The target is a bacterial DinB-like domain-containing protein.

Target sequence: MDTAIQSLRDGFKQVLAEQHDAWRQVLDGLSAEALNWSPGPEMNSLAVLVTHSLGAEEFLIATAVGEAVQRDREAEFRAEAPDATTLLRLIDESSARTAELLDRVTAEDLSAIRQPAGDRLNRRHPGIWWLLHAVEHSREHLGQALLTRQLYESRS

Starting binder: MKELVKKLKKYIDDSEGLSNVLRDALEEAIEKGEPLKELQRIFRTAGLFAVENGNFDFLEEAARIYIEAVLEYHKKYRTLGSSDREDD

Every structure and outcome here reflects how a computational model sees the interface, and none comes from a laboratory measurement.

## Position 78

Problem: Is p.Arg78Leu predicted to make a worse binder than the starting design, our first reference?

Solution: Yes, it is predicted to bind worse. Arginine and leucine at this binder loop position both rest against target Leu147, so the contacts do not explain the loss. Arg78 stays.

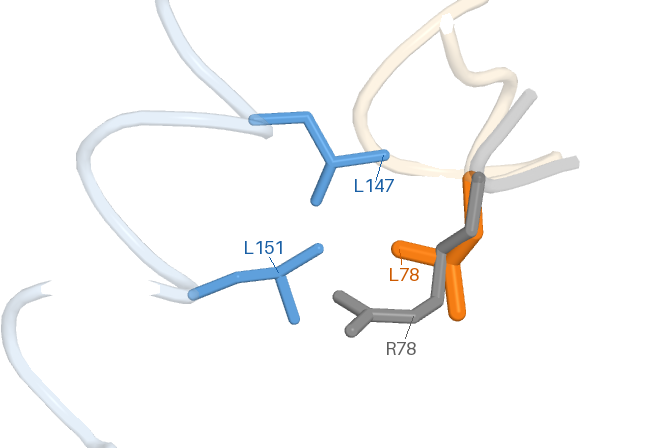
The p.Arg78Leu site near target Leu147 and Leu151, with the old side chain gray, the new one orange and target residues blue. Each close-up shows one of several predicted models, with close polar atoms joined by dashes; the description keeps to bonds found in a majority of the models.

## Position 40

Problem: Does the model assign any binding penalty to p.Gln40Leu?

Solution: Yes, a large one. Gln40, in the binder's third helix, lies against target Glu136 and hydrogen-bonds to Glu140. With leucine, the model cannot place the binder reliably. This acidic patch probably needs a polar partner, so Gln40 stays.

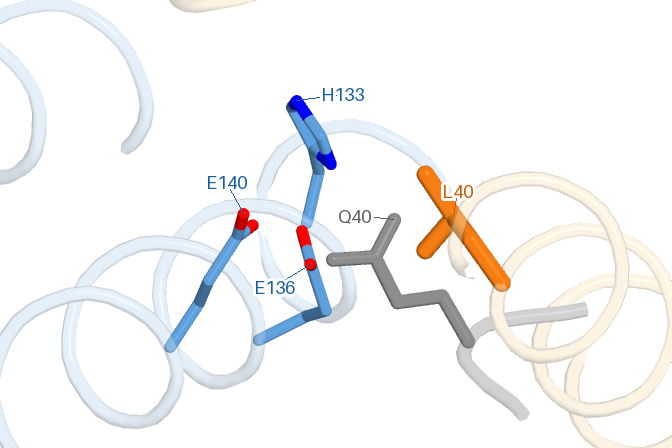
The p.Gln40Leu site with target His133, Glu136 and Glu140.

## Position 51

Problem: Is p.Val51Ile expected to be deleterious to binding?

Solution: Yes, severely so in the prediction. Val51, in the binder's third helix, touches target Ile128, and isoleucine also reaches Phe12 and Leu132. Other contacts rearrange, with binder Phe43 losing target Leu132 and binder Phe56 losing target Ala4. The extra bulk may disturb how the helices seat. Val51 stays.

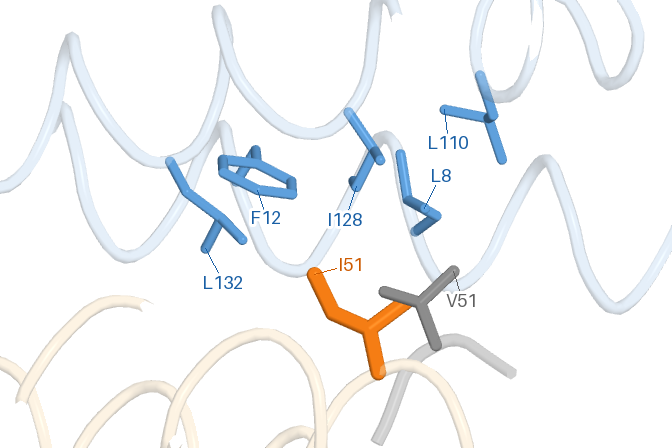
The p.Val51Ile site with target Phe12, Ile128 and Leu132.

## Position 60

Problem: Does p.Glu60Lys help or harm predicted binding?

Solution: It harms it. Both side chains lie against target Gly11 from the binder's fourth helix. Elsewhere, binder Asp87 loses its salt bridge to target Arg73, though the contacts do not show how the charge reversal would cause that. Glu60 stays.

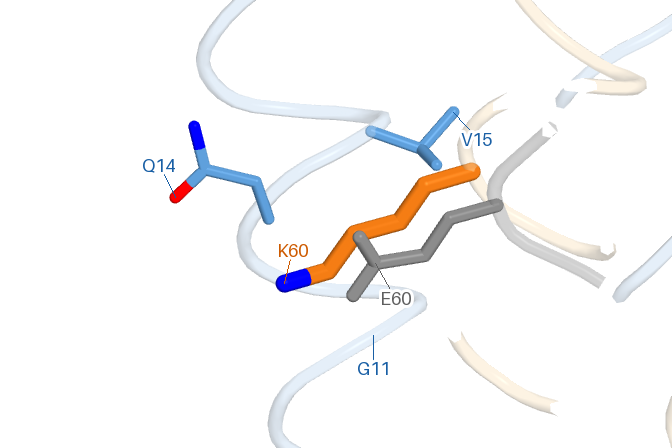
The p.Glu60Lys site with target Gly11, Gln14 and Val15.

## Position 86

Problem: Is the binder's modelled affinity improved by p.Glu86Tyr?

Solution: It appears not; little changes. Glu86, in the binder's tail, touches target Leu121. In a shifted pose, tyrosine instead meets target His52, Phe77 and His141, hydrogen-bonds to Asn44 and Gln144, and makes backbone hydrogen bonds with Arg73 and Arg120. The tail may simply trade one arrangement for an equivalent one. Glu86 stays.

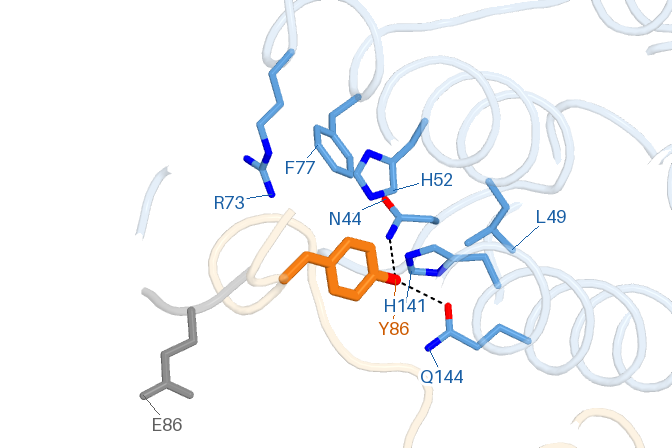
The p.Glu86Tyr site with target Asn44, His52, Phe77, His141 and Gln144, the old binder overlaid on the new pose.

## Position 83

Problem: Can the p.Ser83Arg variant out-bind the reference in the prediction?

Solution: Yes, it can. Ser83, in the binder's tail, has no consistent target contact. Arginine forms a salt bridge with target Glu74, lies against Phe77 and makes a backbone-to-backbone hydrogen bond with Glu42. A long, positive side chain plausibly suits this acidic and aromatic surface, although neighboring tail contacts also change. This variant becomes the reference.

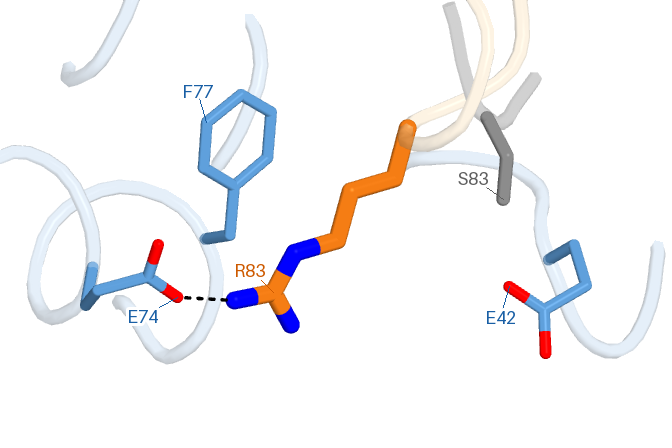
The p.Ser83Arg site with target Glu42, Glu74 and Phe77.

## Position 88

Problem: Is the binder predicted to be worse than the reference after p.Asp88Glu?

Solution: No, it is predicted to bind about the same. Either acid at the binder's end forms a salt bridge with target Arg123, a hydrogen bond with His133 and backbone hydrogen bonds with Arg71 and Arg73. Both also sit near the like charge of target Asp119. The extra length seems immaterial, and Asp88 stays.

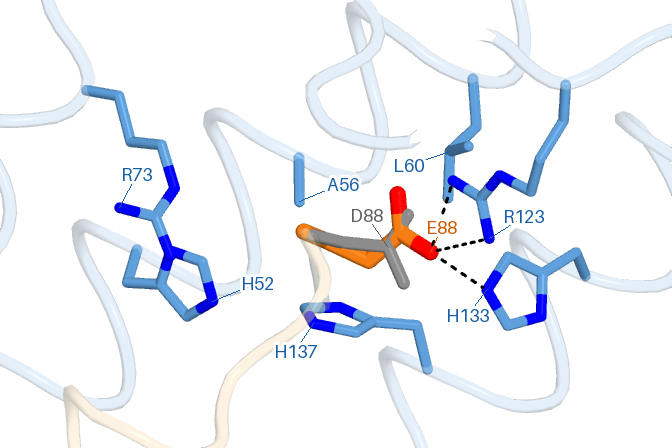
The p.Asp88Glu site with target Arg73, Arg123, His133 and His137.

## Position 56

Problem: Is there any predicted binding penalty from p.Phe56Leu?

Solution: None; the model gives it a bonus. Phe56, in the binder's fourth helix, contacts target Ala4 and Leu8. Leucine keeps both and adds Ile5 and Leu110, while binder Leu59 gains target Ile128. The smaller, branched side chain may settle into this hydrophobic patch better than a flat ring. This variant, which retains Arg83, becomes the reference.

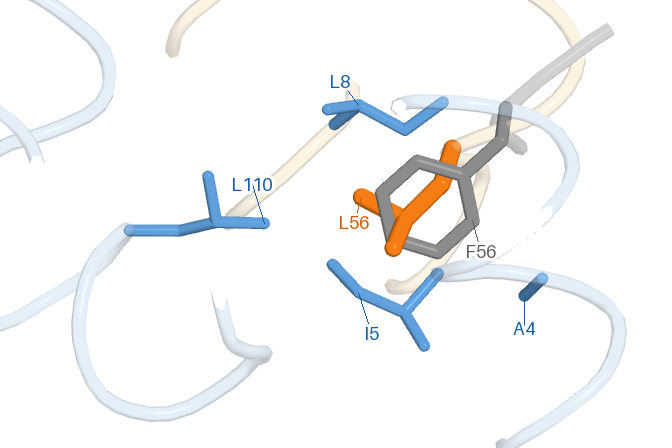
The p.Phe56Leu site with target Ala4, Ile5, Leu8 and Leu110.

## Position 40 revisited

Problem: Is p.Gln40Arg deleterious to modelled binding?

Solution: No, it is neutral. Arginine keeps the contact with target Glu136 and replaces glutamine's hydrogen bond to Glu140 with a salt bridge. Together with the leucine variant, this suggests that a polar partner matters here, while a positive charge adds little. Gln40 stays.

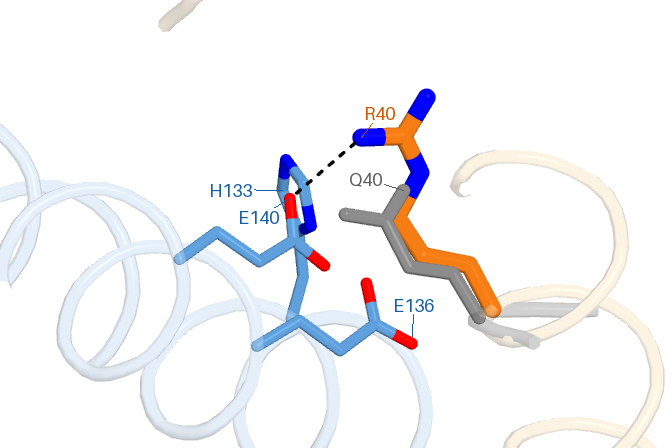
The p.Gln40Arg site with target His133, Glu136 and Glu140.

## Position 86 revisited

Problem: In the prediction, does p.Glu86Ile help or harm binding?

Solution: Neither, really. Like tyrosine, isoleucine leaves target Leu121 for His52, Phe77 and His141. Binder Asp87 loses target His52 and picks up Leu121, so the two neighbors exchange partners, perhaps cancelling any gain. Glu86 stays.

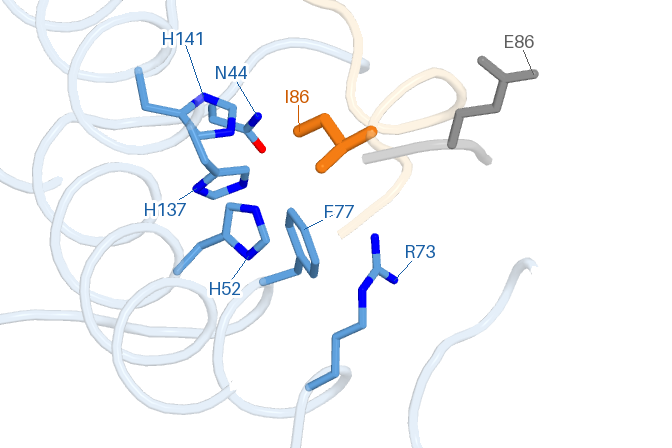
The p.Glu86Ile site with target His52, Arg73, Phe77 and His141, the old binder overlaid on the new pose.

## Position 74

Problem: Does p.His74Phe improve the binder's predicted affinity?

Solution: Apparently not; it stays about level. His74, in the binder's fourth helix, rests on target Gly143, and phenylalanine also covers Glu140 and Gln144. These polar residues may offer a hydrophobic ring little, and binder Leu59 and Arg64 lose contact with target Ile128 and Val15, respectively. His74 stays.

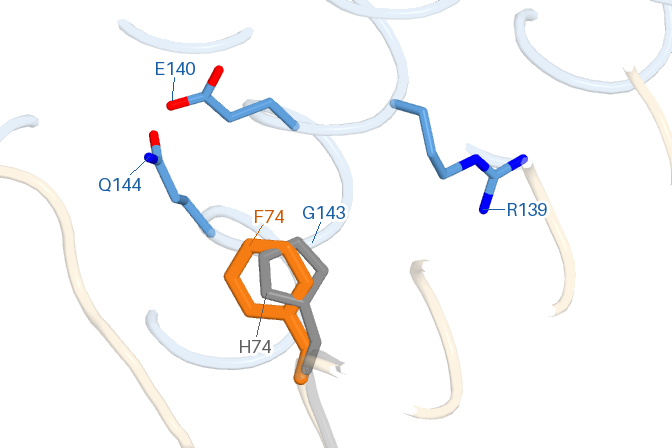
The p.His74Phe site with target Glu140, Gly143 and Gln144.

## Position 85

Problem: Can the p.Arg85Tyr variant be expected to out-bind the reference?

Solution: No, the prediction is a tie. Arg85, in the binder's tail, makes a backbone hydrogen bond with target Arg120 despite their like charges. Tyrosine keeps that bond, removes the charge pairing and lies against target Arg120 and Leu121. The contacts do not explain why this brings no gain. Arg85 stays.

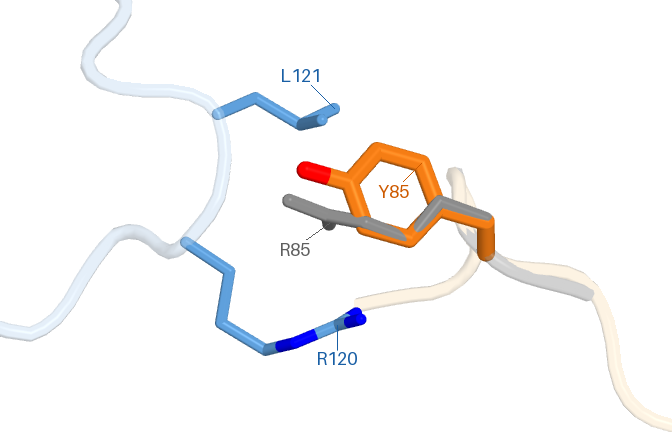
The p.Arg85Tyr site with target Arg120 and Leu121.

## Position 85 revisited

Problem: Does p.Arg85Asn leave the binder worse than the reference in the model?

Solution: No, predicted binding is much the same. Asparagine makes no lasting target contact, giving up both the backbone bond and the like-charge pairing with target Arg120. Given the tyrosine result, neither seems to count for much. Arg85 stays.

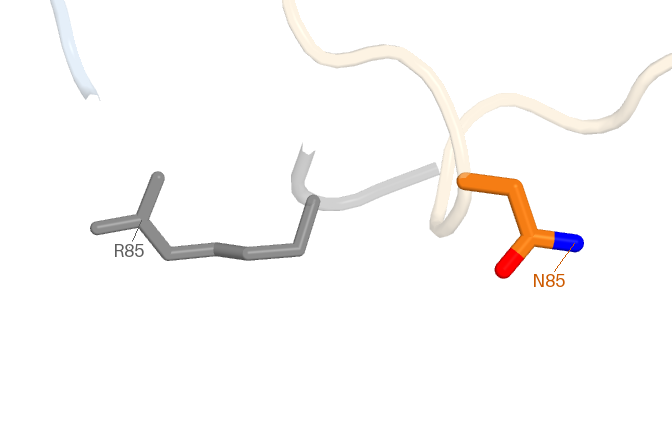
The p.Arg85Asn site, with the old binder overlaid on the new pose and no target residue near enough to draw.

## Position 87

Problem: Does p.Asp87Tyr carry any computed binding penalty?

Solution: None, and no bonus either. Asp87, in the binder's tail, hydrogen-bonds to target His52, His137 and His141 and makes backbone bonds with Arg73 and Arg120. Tyrosine gives these up and touches only target Leu121. Binder Glu86 gains a hydrogen bond to target His52, so the neighboring acid may partly stand in. Asp87 stays.

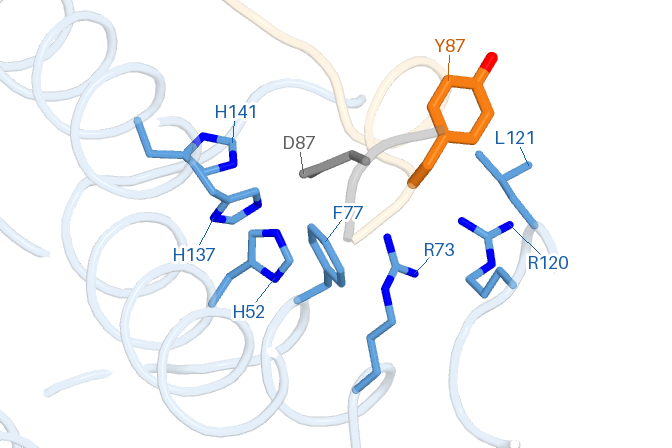
The p.Asp87Tyr site with target His52, Leu121, His137 and His141.

## Position 85 once more

Problem: Is p.Arg85Asp predicted to be deleterious to binding?

Solution: No, it comes out neutral. A negative charge might suit target Arg120, but aspartate loses the backbone bond to it and finds no regular partner. Side-chain identity appears to matter little at this binder position, and Arg85 stays.

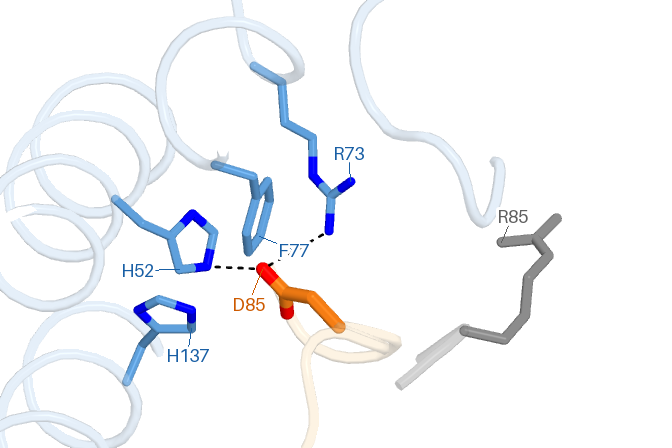
The p.Arg85Asp site with target His52, Arg73, Phe77 and His137, the old binder overlaid on the new pose.

## What the target wants

The best design carries p.Phe56Leu and p.Ser83Arg. It is predicted to bind better than the starting design, with a confidently modelled interface.

Final binder: MKELVKKLKKYIDDSEGLSNVLRDALEEAIEKGEPLKELQRIFRTAGLFAVENGNLDFLEEAARIYIEAVLEYHKKYRTLGSRDREDD

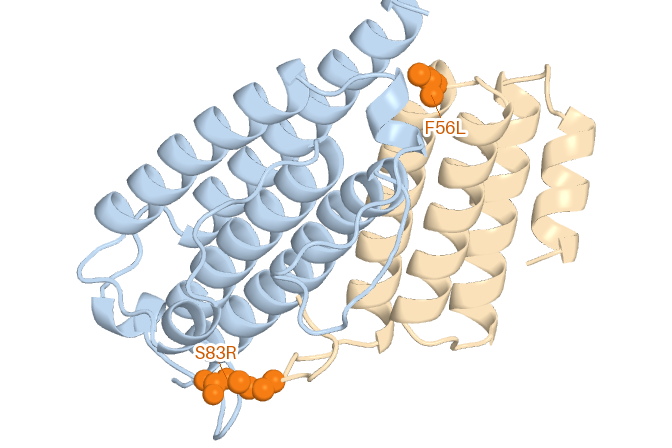
The final complex, with the target pale blue, the binder pale orange and the mutated side chains as orange spheres.

The predictions favor well-fitted hydrophobic side chains against the target surface around Leu8, Leu110 and Ile128: leucine over phenylalanine at binder position 56, and valine over isoleucine at 51. Binder Phe43, Leu59 and Ile67 extend this packing, though they are not varied here.

Opposite target Glu136 and Glu140, the predictions favor a hydrogen-bond donor, glutamine or arginine, at binder position 40. The untested binder Arg44 also pairs with target Glu136.

In the binder's tail, arginine is favored at 83. It retains target Phe77 in the final model, while its polar contacts come and go between variants. Binder positions 85 to 88 tolerate every mutation tried, as does 74, and added contacts there bring no predicted gain.

The mutations the predictions disfavor are p.Gln40Leu and p.Val51Ile above all, followed by p.Arg78Leu and p.Glu60Lys.